# Fitting a helical minibinder to a bacterial HAD-IIA hydrolase

The site on this bacterial HAD-IIA family hydrolase posed a problem of mixed chemistry: exposed leucines and glycines lay among charged and amide side chains, so a binder had to cover nonpolar surface without stranding polar groups. All structures and outcomes here were computed, and none was measured.

Target: MAMYEQIKAVLFDLDGTVYYGNQMIENADKVVQRFRELGKRVYCMTNNSTKSRQQICTKLEGMGLLFQKEQIYTSGYAAALYAREKGYKSVYVFGTEALKEEFAELGICASEAAEVVVVGYDMEFNYQKLTDALQAALQAKTIIACNKEKHYPGEGAKRMPGCGAMVGALEGSLGRKADYVIGKPNPLLLDVICTQQKLKREEILVVGDTYESDIQMAQEYGCQSIYISESEEKEPGDTKRVSHIKEILEWL

Starting 89-residue binder: DNEEEIDRLYQELKVLRKILAALYKAYQELRRNLPNSKDPAEDKAKIRIVRSLIREVERQIDRASEKIAELEDDDEDDDDDLRRIFRRR

This is the structural model for those sequences.
């Protein structure tokens, strides 16, 4: 087992890597367990902005995958950390109640009028919510997007609209773009994980199914990566490609 | 001295990680078997116990890791480091 000897932590993407919607991908649990048996710390690193870290833990546990809250890194949580470190005391949240709770946990209250608007994914997105968010954004100095993913894989290989749809709707109404995007391919999540978990970038293995937001980001940051893709694309540099997450078991 | 204590902490981590891996395996087996359990209340109680043990072992791993980092020349808490990262925008 010489492969990945310097790796101390494995960071898994969720949608398209561990599960589609509510359906765990075959043997994702066994892959996670094998890295744990090898002594690697295992984390989730996701652009999700709809669920609290606890809700993600609950969803994963329903699939038989146990994670602690501190092992989950989301774009929503990173957005809340970002707002706290910038000194914002309140934000307008265009997103779910769970996203508002992530901010509240860090002492940042949700407000109908704030200098900062945070945009997250919301499956209950509608015209009224967009109208309300527009009023807040017209008065705000700063617009922060949790992520701008266009779409992501759901159950049955269906592509679901991503947070970029909500962001785009607001940007289109407002006539200007978000000032900062928290989530992947921005490496901010990697910076947060490395800082909080006291990890060096060369000690990290990123596992994901999206080339730009997982693999290219990891390469530019200085992490190792495993690319999950059924397409036989060129393997960039030292990145390993597998057609299915279960194939990782053959190397470990 | 620091190097001797760091070696002891790495040995402790090695044992804790093996225990943790075994606990996660036990958890997965209990969850996998739960739908067909002859005594679901007892098996759910076992799951709760294993989950609690996992959290305790992970806390011990975190403490040992933090102590190693302190002994190897770490000097800042996480909040200060995050401020530097976010200020660089």
């Amino acid at each position: 087992m010489a492969m990945y000897e310097q790796i101390k932590a494995v960071l898994f993407d969720l949608d398209g890597t561990v599960y589609y919607g509510n359906q765990m991908i075959e043997n994702a649990d066994k892959v996670v367990q094998r890295f744990r048996e090898l002594g690697k710390r295992v984390y989730c690193m996701t652009n999700n902005s709809t669920k609290s870290r606890q809700q993600i833990c609950t969803k994963l546990e329903g699939m038989g995958l146990l994670f602690q809250k501190e092992q989950i890194y989301t774009s929503g949580y990173a957005a809340a950390l970002y707002a706290r470190e910038k000194g914002y005391k309140s934000v307008y949240v265009f997103g779910t109640e769970a996203l508002k709770e992530e901010f509240a946990e860090l002492g940042i209250c949700a407000s109908e009028a704030a200098e900062v608007v945070v945009v997250g994914y919301d499956m209950e997105f509608n015209y009224q919510k967009l109208t309300d968010a527009l009023q807040a954004a017209l008065q705000a100095k700063t617009i922060i997007a949790c992520n701008k993913e266009k779409h992501y894989p759901g159950e049955g290989a269906k592509r679901m609209p991503g947070c970029g749809a909500m962001v785009g709707a607001l940007e289109g109404s407002l006539g200007r773009k978000a000032d900062y995007v928290i989530g992947k391919p921005n490496p901010l999540l990697l910076d947060v994980i490395c800082t909080q978990q006291k990890l060096k970038r060369e000690e990290i293995l990123v596992v994901g199914d999206t080339y730009e937001s997982d693999i290219q980001m990891a390469q530019e940051y200085g992490c190792q990566s495993i690319y999950i893709s059924e397409s036989e694309e060129k393997e960039p540099g030292d990145t390993k490609r597998v057609s299915h997450i279960k194939e990782i078991l053959e190397w470990l | 001295d620091n190097e001797e204590e760091i070696d002891r902490l790495y040995q402790e981590l090695k044992v804790l990680r093996k225990i943790l891996a075994a606990l996660y395996k036990a958890y997965q087996e209990l969850r996998r078997n739960l739908p067909n359990s002859k005594d679901p209340a007892e098996d759910k109680a076992k799951i709760r116990i294993v989950r609690s043990l996992i959290r305790e072992v992970e806390r011990q791993i975190d403490r040992a890791s933090e102590k190693i980092a302190e002994l190897e020349d770490d000097d800042e808490d996480d909040d200060d480091d995050l401020r530097r990262i976010f200020r660089r925008r």

Each candidate carried substitutions in the template, the best binder up to that point.

## 1. Y24M + I54M

Binder Tyr24, in helix 1, lay against target Arg36 and Leu66, and Ile54, in helix 2, also touched Leu66. Carrying Y24M + I54M, the binder was predicted to attach far less firmly. No reliable placement emerged, perhaps because flexible methionines supported Leu66 poorly.

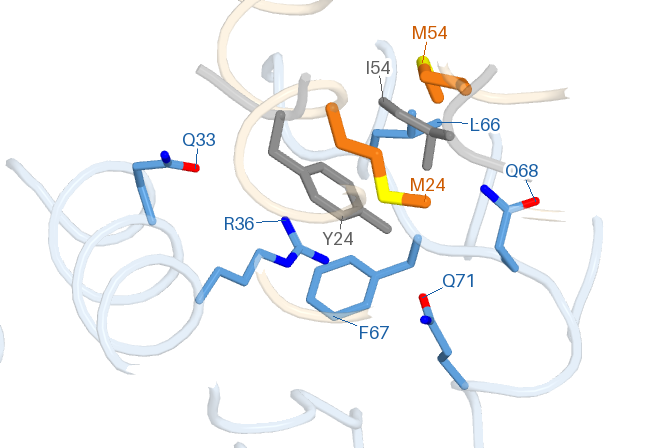
Y24M + I54M overlaid on the earlier pose, with old side chains gray, new ones orange and target residues, including Arg36 and Leu66, blue. Here and below, any dashes link polar atoms that lie close in one sampled model; a bond that most other predictions lack is treated as absent in the text.

## 2. Y24Q + R31K

Here the Tyr24 substitution came with one at Arg31, which gripped target Glu61 by a salt bridge and a backbone hydrogen bond. Versus the template, this variant was probably a much weaker binder. Its position was uncertain, and either substitution could have been responsible.

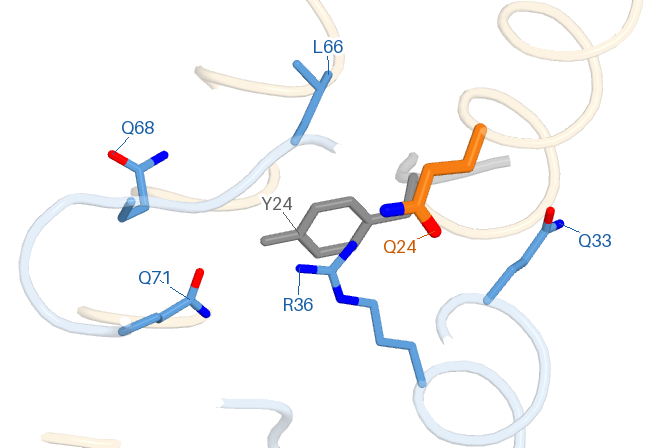
Y24Q beside target Gln33, Arg36 and Leu66.

## 3. Y24Q + L82S

Y24Q was next paired with a change at helix 3's Leu82, which rested on target Glu85 and Thr195. The predicted consequence was much worse binding. Again the complex was ill defined, and the shared loss of Tyr24 became the suspect.

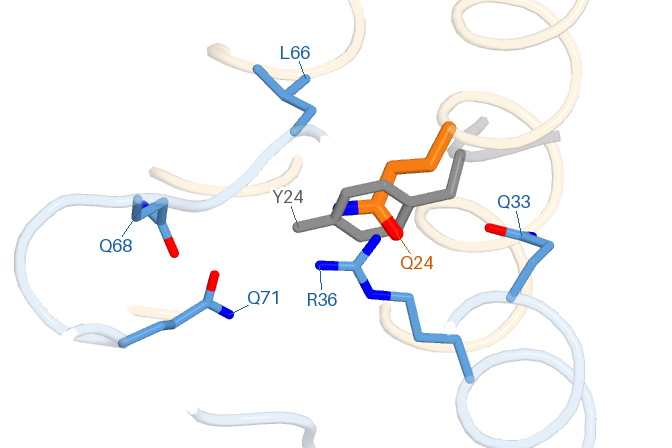
Y24Q near target Arg36, Leu66 and Gln68.

## 4. Y27W + I85R

Binder Tyr27 hydrogen-bonded to target Glu61 and touched Leu66, while Ile85 met Asp191 and Thr195. With both substitutions, the binder was expected to hold more firmly, and this became the template. Trp27 gave up the hydrogen bond but spread across target Glu61, Gly64, Leu65 and Leu66, and Arg85 formed a salt bridge with Asp191. Broader coverage, charge pairing or both presumably outweighed lost packing at binder positions 28, 51 and 54.

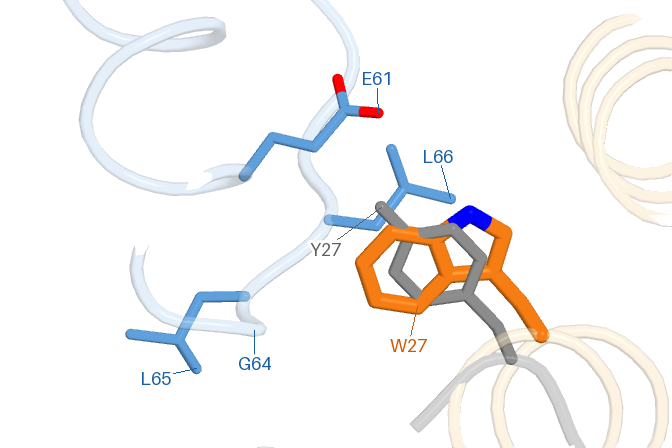
Y27W with target Glu61, Gly64, Leu65 and Leu66.

## 5. Y24N + R89V

Tyr24 still covered target Arg36 and Leu66, and the terminal Arg89 leaned on target Tyr180. Against the template, this candidate was probably far weaker. It had no dependable pose, like every candidate lacking Tyr24. I inferred that the ring anchored helix 1, although it was never replaced alone.

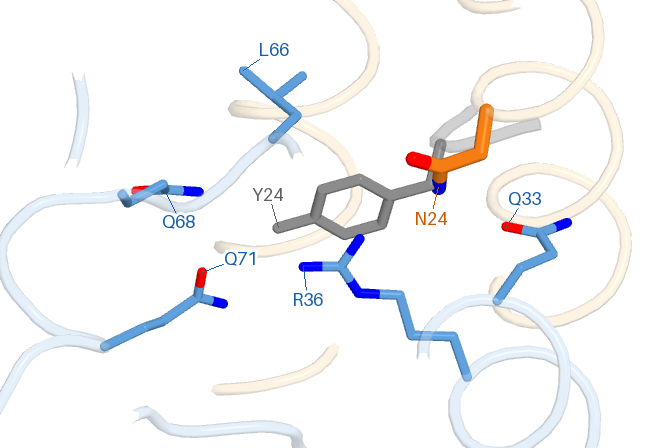
Y24N near target Arg36 and Leu66.

## 6. Q28M + R89Y

Binder Gln28 only grazed target Asp29, Gln33 and Gly64, and Arg89 lay on Tyr180. Predicted binding improved, and both substitutions entered the template. Met28 settled against target Asp29 and Gln33, while Tyr89 contacted Asn186 and Leu188 and hydrogen-bonded to Asp191. Binder Arg85 also gained a hydrogen bond to target Tyr221. A closer fit at either site could explain the gain.

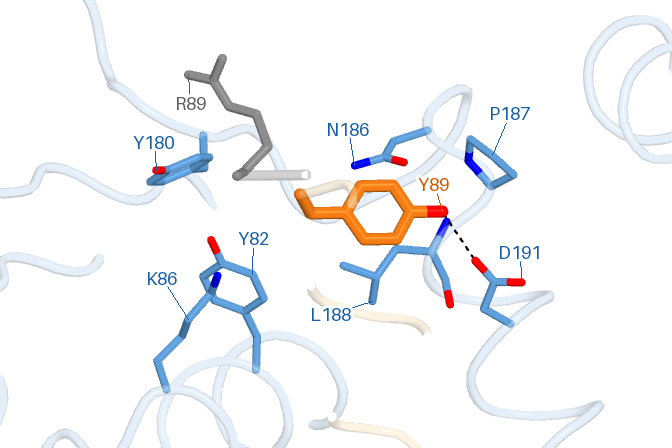
R89Y among target Tyr180, Asn186, Leu188 and Asp191.

## 7. M28K + F86W

Met28 sat on target Asp29 and Gln33, and binder Phe86 nestled among Leu81, Tyr82, Glu85, Leu188 and Val192. Carrying M28K + F86W, the binder was predicted to attach much less firmly. Lys28 traded packing for a salt bridge with Asp29, Trp86 kept the same neighbours, and binder Arg85 lost target Tyr221. The cost may have been desolvating the lysine or accommodating the larger ring.

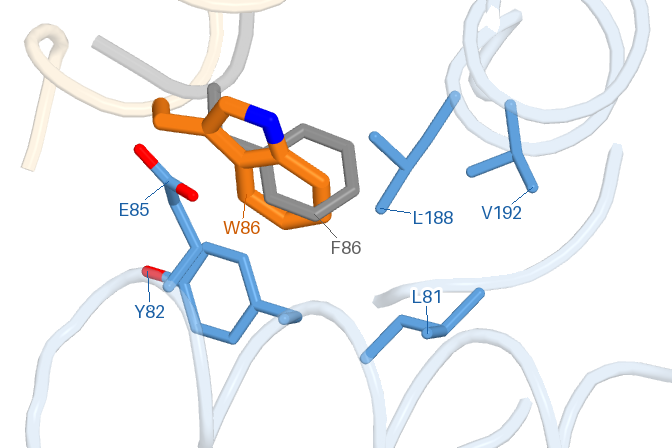
F86W among target Leu81, Tyr82, Glu85, Leu188 and Val192.

## 8. R31H + A64V

Binder Arg31 now hydrogen-bonded to the backbone of target Glu61 and Gly62 and touched Gly64; binder Ala64 had no lasting partner. The variant was probably about as good as the template, which stayed. His31 kept the Glu61 bond and Gly64 contact, and Val64 remained unengaged, suggesting the Gly62 bond was dispensable.

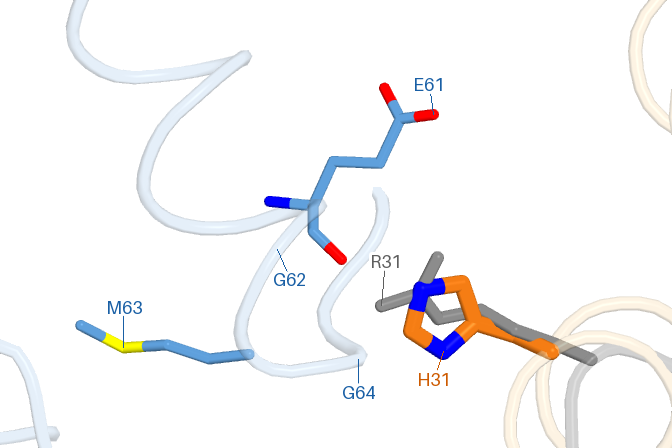
R31H beside target Glu61, Gly62 and Gly64.

## 9. R31N + D81T

Arg31, with its backbone bonds, was replaced together with Asp81, which only brushed target Thr195. Computed binding held roughly level, and neither substitution was kept. Asn31 scarcely reached the target and Thr81 stayed marginal, so even losing both bonds seemed tolerable.

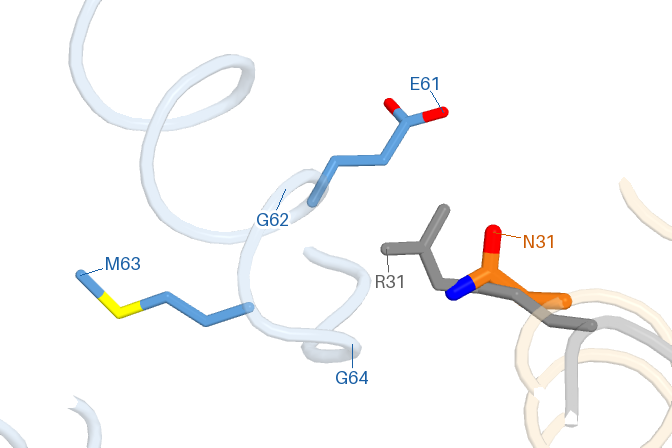
R31N beside target Glu61 through Gly64.

## 10. I54L + R85D

Binder Ile54 now skimmed target Leu66 and Gln68. Arg85 paired with Asp191 and bonded to Thr195 and Tyr221, though close to target Arg201. With I54L + R85D, the binder was expected to attach about as firmly, leaving the template in place. Leu54 remained peripheral, while Asp85 lost those bonds and approached the like-charged target Glu85. The contacts did not explain this tolerance.

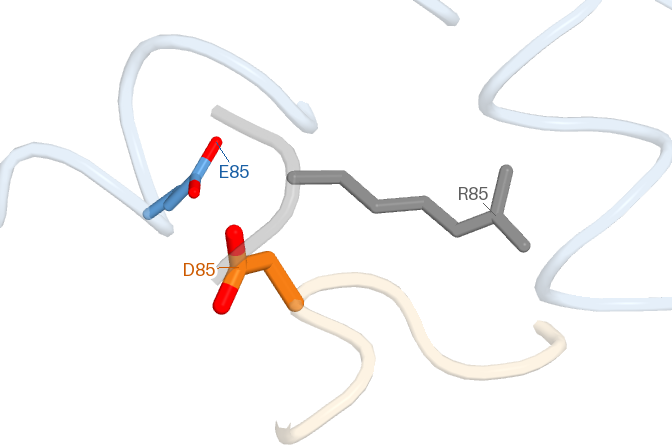
R85D near target Glu85, with the old binder overlaid on the new pose.

## 11. D78T

Asp78, in helix 3, had no persistent target contact in the template. D78T was probably an equally good binder and was not adopted. Thr78 found no partner either, which likely explained the indifference.

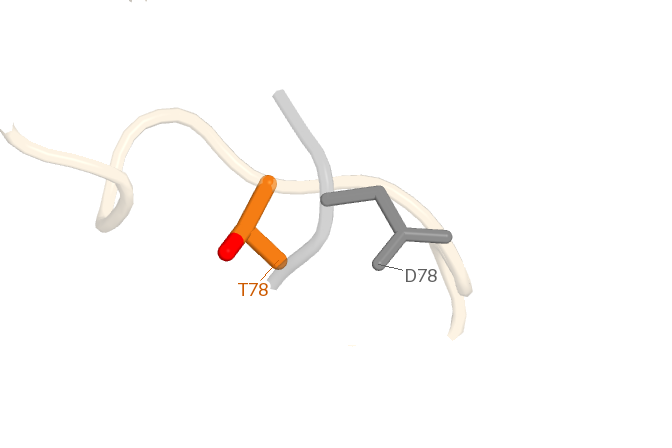
D78T, with the old binder overlaid on the new pose and no target residue near enough to draw.

## 12. D80Q

Nearby Asp80 likewise lacked a steady partner. Predicted binding was essentially unchanged, and so was the template. Gln80 reached toward target Cys194, Thr195 and Lys198, apparently too lightly to matter.

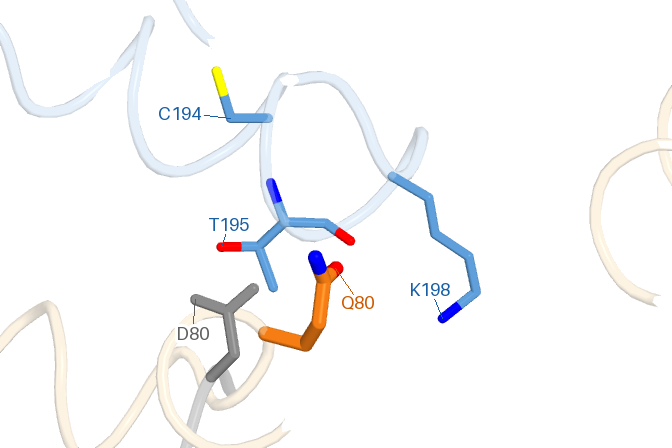
D80Q near target Cys194, Thr195 and Lys198.

## 13. E58D

Glu58, in helix 2, made a salt bridge with target Arg41 and a hydrogen bond to Gln71. Carrying E58D, the binder was predicted to attach with similar firmness, and Glu58 stayed. The shorter acid kept Arg41 but lost Gln71, a loss perhaps offset by a new salt bridge between binder Arg55 and target Glu70.

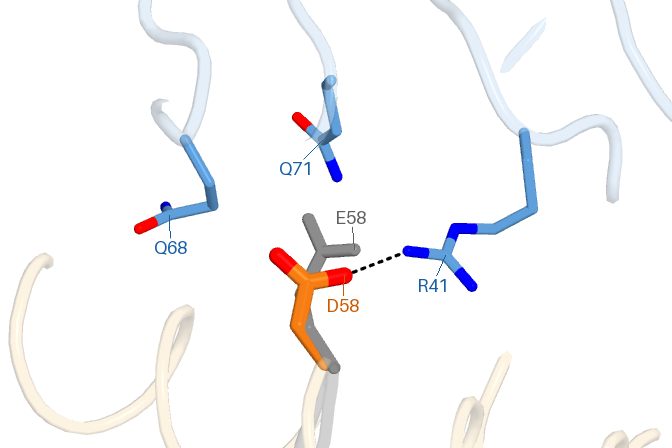
E58D with target Arg41, Gln68 and Gln71.

## 14. R85L + Y89F

Binder Arg85 and Tyr89 both made polar contacts with target Asp191. This variant probably matched the template and did not displace it. Leu85 packed against target Leu188, Asp191 and Val192, and Phe89 against Tyr82, Tyr180 and Leu188, with a backbone hydrogen bond to Lys86. Nonpolar contact seemingly compensated for the lost polar pairing.

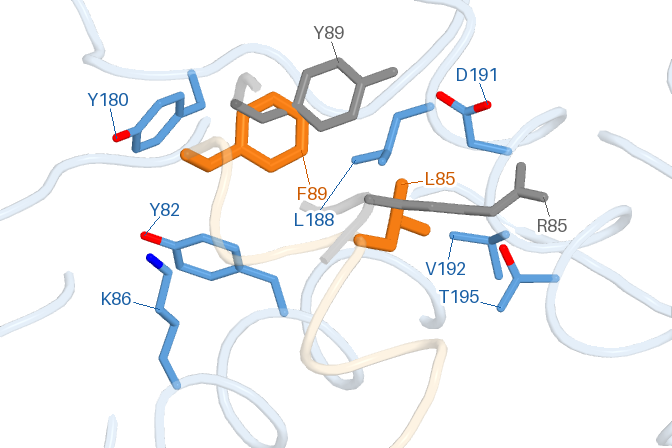
R85L + Y89F among target Tyr82, Tyr180, Leu188, Asp191 and Val192.

## 15. R17L

Arg17, in helix 1, rested on target Gly39. Modelled binding improved with leucine, which was kept. Leu17 touched both Gly39 and target Arg41, and binder Tyr10 gained a hydrogen bond to target Lys8. Removing a positive charge near Arg41 probably let the helix sit more snugly.

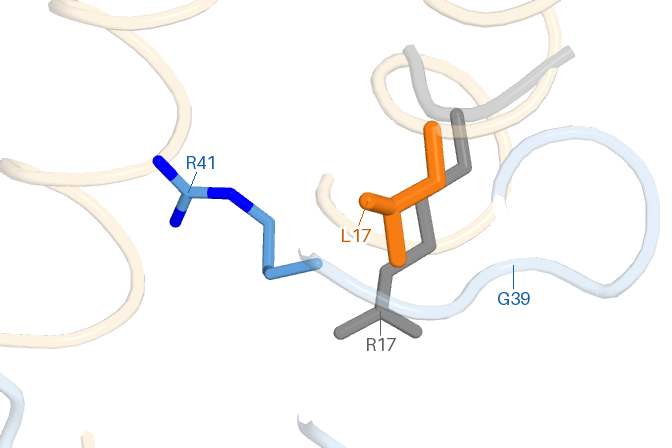
R17L beside target Gly39 and Arg41.

## What the target wanted

The best design carried R17L + Y27W + Q28M + I85R + R89Y and was predicted to bind far better than the start, with a confidently modelled interface.

Final binder: DNEEEIDRLYQELKVLLKILAALYKAWMELRRNLPNSKDPAEDKAKIRIVRSLIREVERQIDRASEKIAELEDDDEDDDDDLRRRFRRY

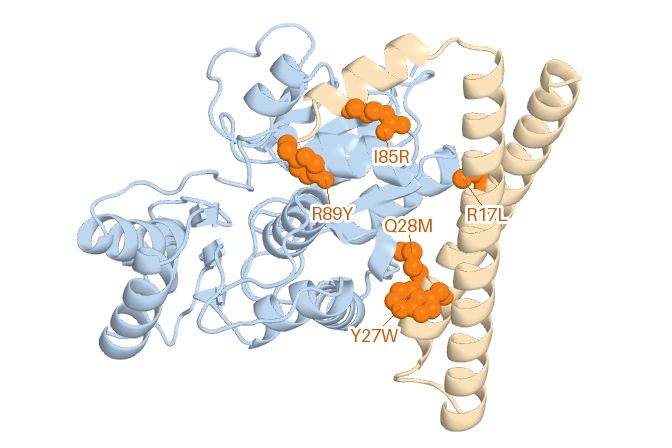
The final complex, with the target pale blue, the binder pale orange and side chains changed from the start as orange spheres.

The predictions favored large, uncharged side chains along helix 1: Leu17 against target Gly39 and Arg41, Tyr24 across Arg36 and Leu66, Trp27 over the Glu61–Leu66 stretch, and Met28 against Asp29 and Gln33. Of the gains, only Leu17's was isolated. Helix 2 supplied complementary charges, with binder Glu58 and Asp62 at target Arg41 and binder Arg51 at target Glu61.

At the C-terminus, the models favored an aromatic residue 89 on target Leu188, while binder positions 31, 78, 80 and 85 were permissive. They argued against replacing Tyr24, combining Lys28 with Trp86, or keeping arginine at position 17 beside the target's Arg41.